# Tuning a helical minibinder against a bacterial DUF3850 protein

A binder for this site had to cover greasy side chains while accommodating the charged and polar groups around them. The target, a bacterial DUF3850 domain-containing protein, offered a surface of strands and loops, and the starting binder was a helical protein of 94 residues.

Target sequence: MIHELKIDEIYFEDILSNNKQFEIRYNDRNFKKDDKVILKEINSFKKFTGREIEVKIIYLTEFEQKEGYVVFGFKKL

Starting binder: SEELRILFGVTAEFIEALLDAGLEKLSDDEVKAVFKTAKKNMLAKAKKEGLGKKVRKGLAKMADEMQDSYLDDKAEGEEQDMINVMKQLAAALS

Computed backbone of the complex, before any changes:
């Protein structure tokens, strides 16, 4: 499965540099281990900048103080 | 909340124990043993600190999922990817 998620430009740089390799998201997309995610950069005005990066979910858990949320870890493809 | 602080604390300690063991130098059987011990210690501390049964079952599942993900990456020679995720999760929980 391939998902598309928005990422603020300040966090996008952390992903490019491997300094941010996890996300906490409401699981409205049924995220699963081995799914691919296209992370699309948005600027401070919430407009797409044109930069994207594809990642693979390598770890996923329901880390349970927020009902319906998952924590997932990923790597760049 | 105090419950959330305890949850984050026992989870971070679990991950740190795994990282301290030097997983990347271990065989699959040794990795399984390290995860088993760290999981047991985390669940014991969670119970001692008063986390309820439902929360402790969630911690057990989280630990099993982390072991599975690590061994999957190791099978592909990509265990450093999971090590990096573990380090970042532990830092976020601290």
């Amino acid at each position: 499965m391939i998902h598309e998620l928005k990422i603020d430009e300040i966090y996008f740089e952390d992903i490019l540099s491997n300094n941010k390799q996890f996300e906490i998201r409401y699981n409205d997309r049924n995220f699963k281990k081995d799914d691919k995610v296209i992370l699309k950069e948005i600027n401070s005005f919430k407009k797409f900048t044109g930069r994207e990066i594809e990642v693979k979910i390598i770890y996923l858990t329901e880390f349970e103080q927020k009902e319906g949320y998952v924590v997932f870890g990923f790597k760049k493809l | 909340s105090e419950e959330l602080r305890i949850l984050f604390g026992v989870t971070a300690e679990f991950i740190e124990a795994l990282l301290d063991a030097g997983l990347e130098k271990l065989s699959d059987d040794e990795v399984k043993a390290v995860f088993k011990t760290a999981k047991k210690n985390m669940l014991a501390k969670a119970k001692k600190e008063g986390l309820g049964k439902k929360v402790r079952k969630g911690l057990a599942k989280m630990a099993d999922e982390m072991q599975d993900s690590y061994l999957d990456d190791k099978a592909e020679g990509e265990e450093q990817d999971m090590i990096n995720v573990m380090k970042q999760l532990a830092a976020a929980l601290s």

All structures and binding effects described here were computed, and none was measured.

At the outset, the binder's first helix lay against target Phe63 and Gln65, its third ran along target Ile58, Tyr59 and Thr61, and its fourth reached target Gln21, Phe22 and Lys75. Each candidate was built from the current lead, the best design up to that point, and compared with it. Mutations always refer to the binder.

## Glu65His, Asp72Glu and Ala92Leu

Versus the starting design, Glu65His with Asp72Glu and Ala92Leu was predicted to bind far worse. Binder Glu65 had hydrogen-bonded to target Thr61, Asp72 had formed a salt bridge with target Lys33, and Ala92 had rested against target Phe22. The candidate could not be placed reliably on the target, leaving the responsible mutation unknown.

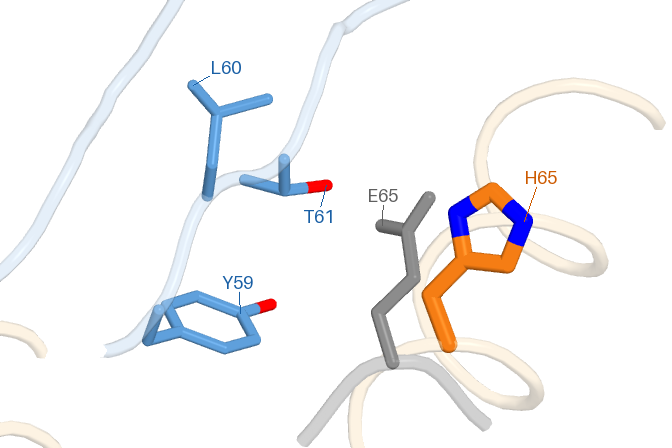
Glu65His near target Tyr59, Leu60 and Thr61, with the old side chain gray, the new one orange and target residues blue. The close-ups each come from a single predicted structure, whose polar contacts are dashed; some don't hold up in repeat predictions, and the text doesn't count them.

## Ser69Trp

Ser69Trp was expected to weaken binding greatly. The small serine in helix 3 had lain against target Tyr59 and hydrogen-bonded to the backbone of target Ile58. No dependable complex emerged with tryptophan, which probably could not fit so close to the strand or reproduce the hydroxyl's bond.

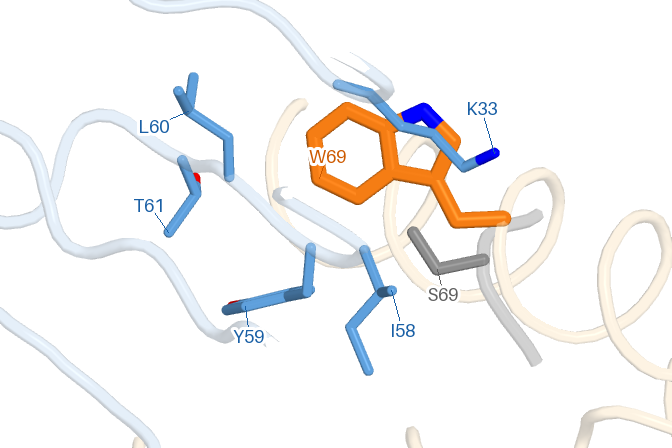
Ser69Trp beside target Ile58, Tyr59 and Thr61.

## Val55Phe

In the modelled complex, Val55Phe was an affinity-enhancing change. Valine in helix 3 had only grazed target Gln65, whereas phenylalanine settled against target Glu64. The larger ring plausibly covered more of this loop, and the candidate became the current lead.

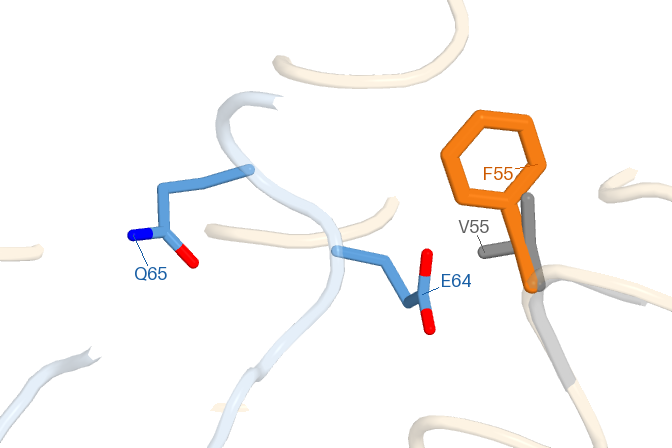
Val55Phe with target Glu64 and Gln65.

## Leu7Met

The predicted affinity conferred by Leu7Met trailed that of the current lead. Both side chains reached from helix 1 to target Phe63, so the contacts did not explain the difference. Leucine stayed.

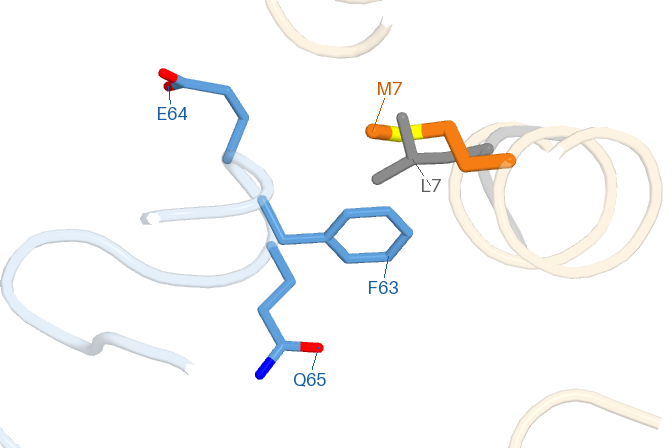
Leu7Met with target Phe63, Glu64 and Gln65.

## Glu65Arg, Asp72Glu and Asp73Ala

After Glu65Arg, Asp72Glu and Asp73Ala, the binder was predicted to bind about as before. Binder Arg65 still leaned on target Thr61, but its hydrogen bond went to the backbone of target Leu60. Glu72 kept the salt bridge to target Lys33 while approaching the like-charged target Asp34, and Ala73 gave up a faint contact with target Ile58. Binder Asp81 also lost its pairing with target Lys75. Gains and losses may have cancelled, and the lead was unchanged.

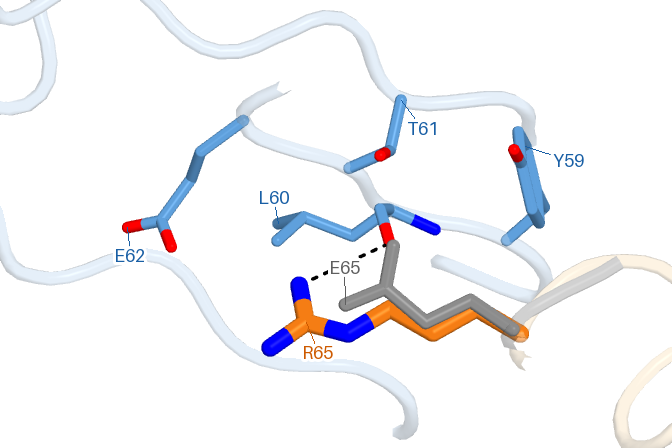
Glu65Arg alongside target Tyr59, Leu60, Thr61 and Glu62.

## Leu59Met, Glu78Gln and Leu89Glu

According to the prediction, the variant with Leu59Met, Glu78Gln and Leu89Glu bound far worse than the current lead, with no reliable placement. Binder Leu59 had only brushed target Phe63, Glu78 had paired with target Lys75, and Leu89 had nestled against target Phe22 and Tyr59. Burying a carboxylate among aromatic rings is costly, making Leu89Glu a likely but unconfirmed cause.

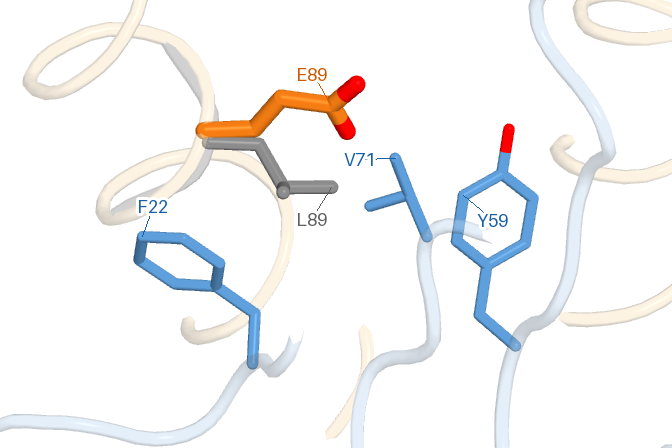
Leu89Glu, laid onto the earlier design's pose, with target Phe22, Tyr59 and Val71.

## Glu65Gln and Asp73Glu

Against the current lead, Glu65Gln with Asp73Glu was computed to bind better. Binder Gln65 preserved the hydrogen bond to target Thr61 and added contact with target Tyr59. Glu73, one methylene longer than aspartate, lay across target Ile58 and reached target Lys75 to form a salt bridge.

Nearby partners changed too: binder Glu76 paired with target Lys75 in place of Asp81, Asn84 took over a hydrogen bond to target Gln21 from Gln88, and Val85 left target Ile58. The neutral amide and the longer acid may each have helped, and both were carried forward.

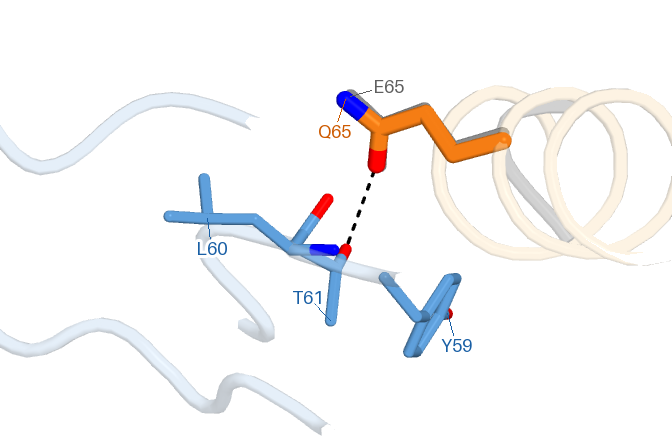
Glu65Gln next to target Tyr59, Leu60 and Thr61.

## Thr11Ile, Val85Thr and Gln88Tyr

Thr11Ile, Val85Thr and Gln88Tyr together were expected to weaken binding severely, and gave no trustworthy complex. Binder Thr11 had touched target Phe63, and Val85 had sat against target Gln21 and Gly73. Gln88 had hydrogen-bonded to the backbone of target Asn18 and Gln21, an arrangement that tyrosine might struggle to copy, though no mutation could be singled out.

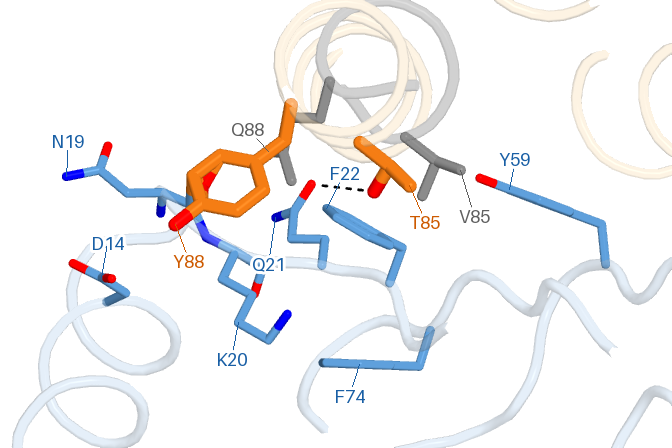
Gln88Tyr and Val85Thr near target Asn19, Lys20, Gln21, Phe22 and Tyr59.

## Leu4Phe and Gln88Gly

For the modelled complex, Leu4Phe with Gln88Gly was an affinity-reducing change. Binder Phe4 met target Gln65 as leucine had, but Gly88 lost the backbone hydrogen bonds and scarcely reached target Phe22. Binder Val85 and Ala92 gained contact with target Ile58 and Phe22 respectively, while Glu76 parted from target Lys75. Removing the glutamine side chain seemed the likeliest cost, and the candidate was dropped.

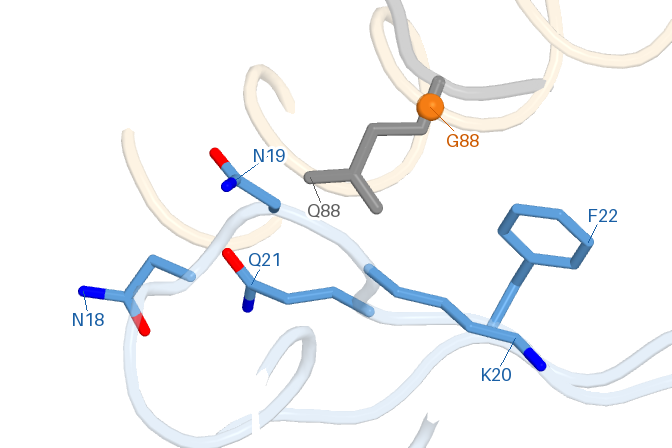
Gln88Gly facing target Asn18, Lys20, Gln21 and Phe22.

## Leu18Ala, Leu59Lys and Glu79Pro

The computed affinity conferred by Leu18Ala, Leu59Lys and Glu79Pro exceeded that of the current lead. Binder Lys59 replaced a marginal contact with target Phe63 by a salt bridge to target Glu64, and binder Glu76 gained one with target Lys56. These pairings may have outweighed the departure of binder Leu7, Phe8 and Thr11 from target Phe63.

Positions 18 and 79 had no lasting target contact before or after, although proline can suit the start of a helix, here helix 4. All three mutations entered the lead, their separate contributions unresolved.

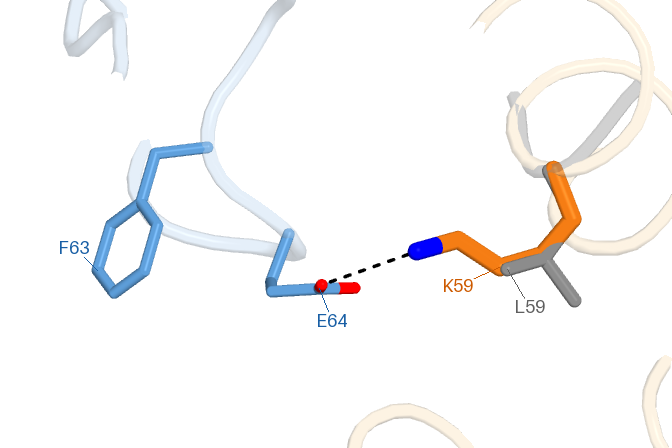
Leu59Lys with target Phe63 and Glu64.

## Lys61Arg and Gln88Tyr

With Lys61Arg and Gln88Tyr, the binder was predicted to bind much more loosely. Binder position 61 remained on the fringe of target Glu62. Tyr88 touched target Asn18, Asn19, Gln21 and Phe22 and kept a hydrogen bond to the Asn18 backbone, but lost the one to the Gln21 backbone. Binder Asp81 and Val85 also let go of target Gln21. The ring's wider coverage apparently could not replace the amide's precise bonding.

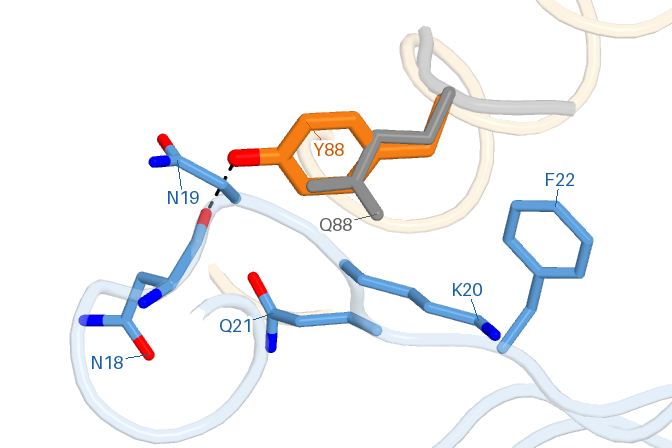
Gln88Tyr among target Asn18, Asn19, Lys20, Gln21 and Phe22.

## Met62His and Glu73Tyr

The prediction had the Met62His and Glu73Tyr variant binding far worse than the current lead. Binder His62 stayed against target Thr61 and added hydrogen bonds to it and to the backbone of target Glu62. Tyr73 kept contact with target Ile58 and bonded to target Asp34, but surrendered the salt bridge to target Lys75. Binder Glu76 lost target Lys56 and Lys75, although Asp81 regained the latter. The new hydrogen bonds seemingly did not repay the disrupted charge pairing.

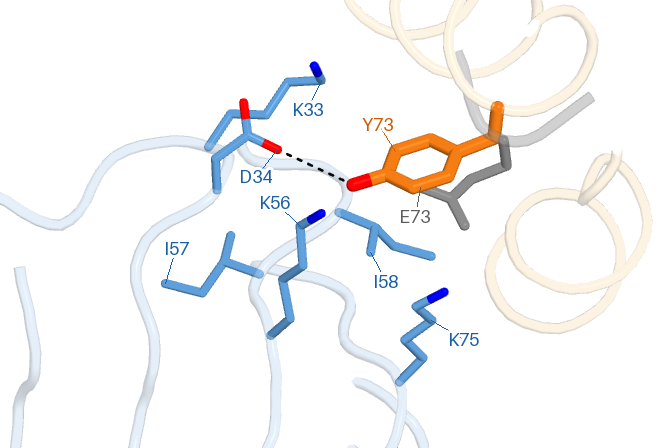
Glu73Tyr with target Asp34, Lys56, Ile58 and Lys75.

## Glu13Asp, Phe55Thr and Asp81Asn

Relative to the current lead, Glu13Asp with Phe55Thr and Asp81Asn was predicted to bind far worse, and its position on the target was uncertain. Binder Asp81 had hydrogen-bonded to target Gln21 and lain against target Lys75, where its charge may have mattered. Glu13 made no persistent target contact, and by this stage neither did Phe55, so any effect of theirs was probably indirect.

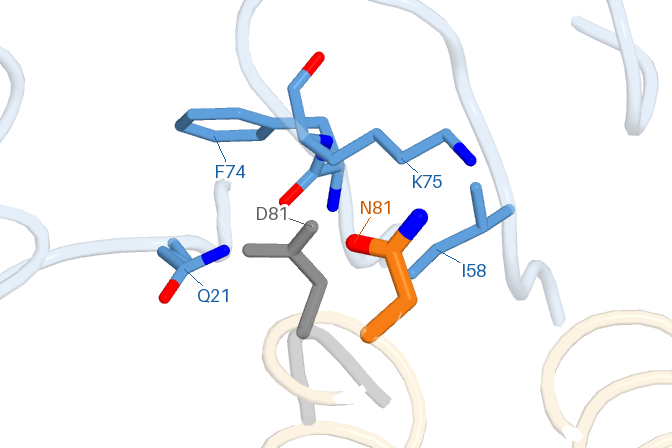
Asp81Asn, laid onto the earlier design's pose, near target Gln21, Ile58 and Lys75.

## Glu3Gly, Leu4Phe and Glu73Trp

The combination of Glu3Gly, Leu4Phe and Glu73Trp was expected to weaken binding sharply. Binder position 3 stayed clear of the target, and Phe4 retained only a glancing contact with target Gln65. Trp73 covered target Lys56 and Ile58 and hydrogen-bonded to the Ile58 backbone, yet the salt bridges of binder positions 73 and 76 vanished. As with tyrosine, a ring seemed a poor trade for an acid beside these lysines.

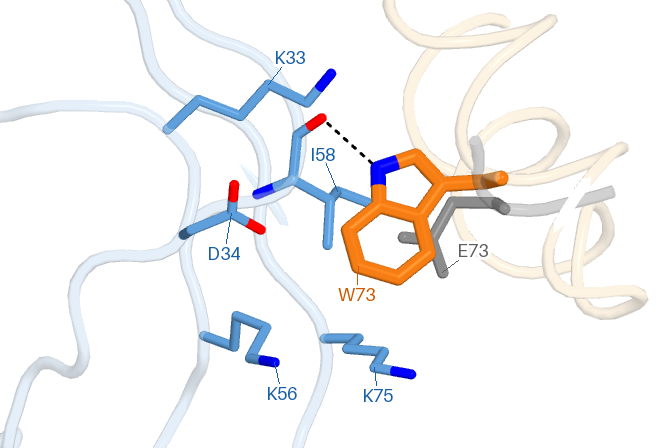
Glu73Trp with target Lys56, Ile58 and Lys75.

## Glu3Arg, Phe8Met and Phe55Ala

As modelled, Glu3Arg with Phe8Met and Phe55Ala was a strongly affinity-reducing change. None of these positions held a stable target contact before or after, yet the binder shifted and its Leu4 left target Gln65. The contacts offered little explanation, though the phenylalanines may have supported the binder's own shape.

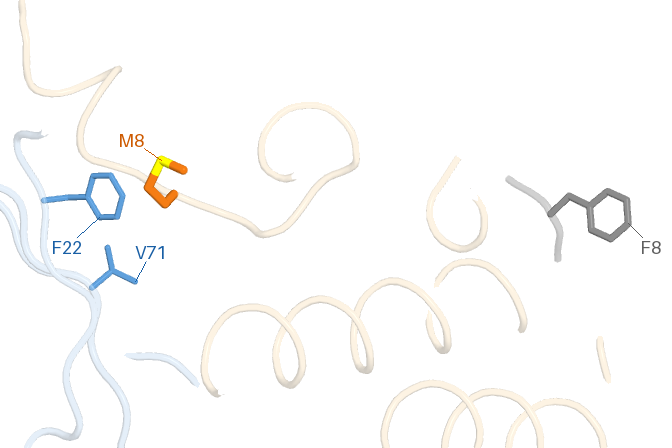
Phe8Met, with the old binder laid onto the new pose, near target Phe22 and Val71.

## Gln65Glu and Asp72Leu

The predicted affinity with Gln65Glu and Asp72Leu fell far below that of the current lead. The binder moved, its position 65 losing target Thr61 and its position 72 losing target Lys33. Binder Leu4 and Glu76 also separated from target Gln65 and Lys56 respectively. Glutamate at 65 had bonded to target Thr61 in the starting design, which cast suspicion on leucine's inability to form a salt bridge.

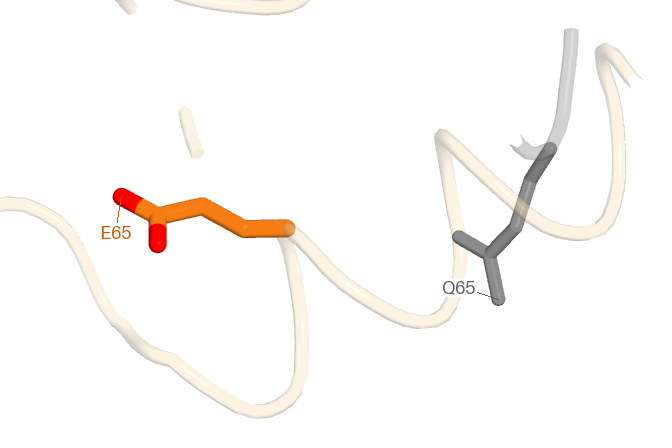
Close-up of Gln65Glu, with the old binder laid onto the new pose and no target residue near enough to draw.

## Gln65Glu and Glu76Leu

After Gln65Glu and Glu76Leu, the binder was expected to bind far more loosely, and no convincing complex was found. Binder Gln65 had bonded to target Thr61, while Glu76 had bridged target Lys56 and Lys75. Leucine could not supply that charge, but its effect could not be separated from the reversion at 65.

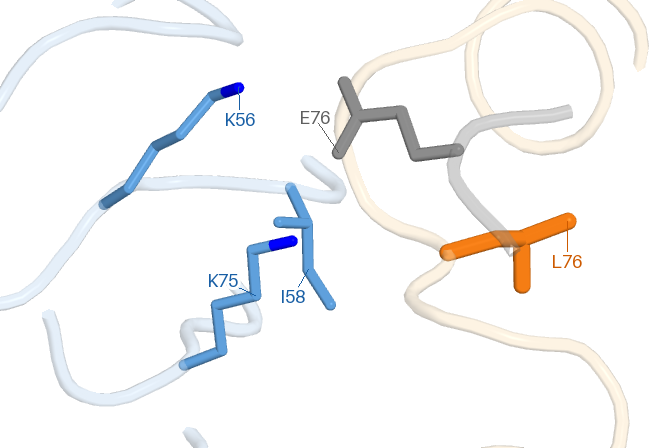
Glu76Leu, laid onto the earlier design's pose, with target Lys56, Ile58 and Lys75.

## The final design

The best design carried Leu18Ala, Val55Phe, Leu59Lys, Glu65Gln, Asp73Glu and Glu79Pro. It was predicted to bind far better than the start, with a confidently modelled interface.

Final binder: SEELRILFGVTAEFIEAALDAGLEKLSDDEVKAVFKTAKKNMLAKAKKEGLGKKFRKGKAKMADQMQDSYLDEKAEGEPQDMINVMKQLAAALS

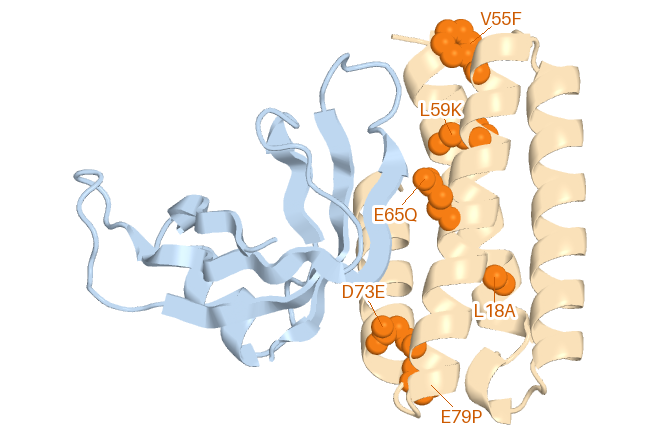
The final complex, with the target pale blue, the binder pale orange and side chains that differ from the start as orange spheres.

## What this target wanted from a binder

The predictions favored an interface carried by binder helices 3 and 4. Its hydrophobic center had binder Met66, Met82 and Leu89 around target Tyr59, extending to target Ile58 and Phe22, with Met62 against target Thr61. Compact or slender polar side chains supplied hydrogen bonds: Ser69 to the target Ile58 backbone, Gln65 to target Thr61, Asp81 and Asn84 to target Gln21, and Gln88 to the backbone of target Asn18 and Gln21.

Around the edge, the predictions favored complementary charges, with binder Asp72 facing target Lys33, Glu73 and Glu76 facing the target's Lys56 and Lys75 patch, and Lys59 facing target Glu64. Phenylalanine was preferred at binder position 55, even after its direct contact faded.

They disfavored tryptophan at 69 and methionine at 7. Aromatic rings at 73 or 88, glycine at 88, an acid at 89 and leucine at 72 or 76 also looked best avoided, though each was tested only alongside other mutations.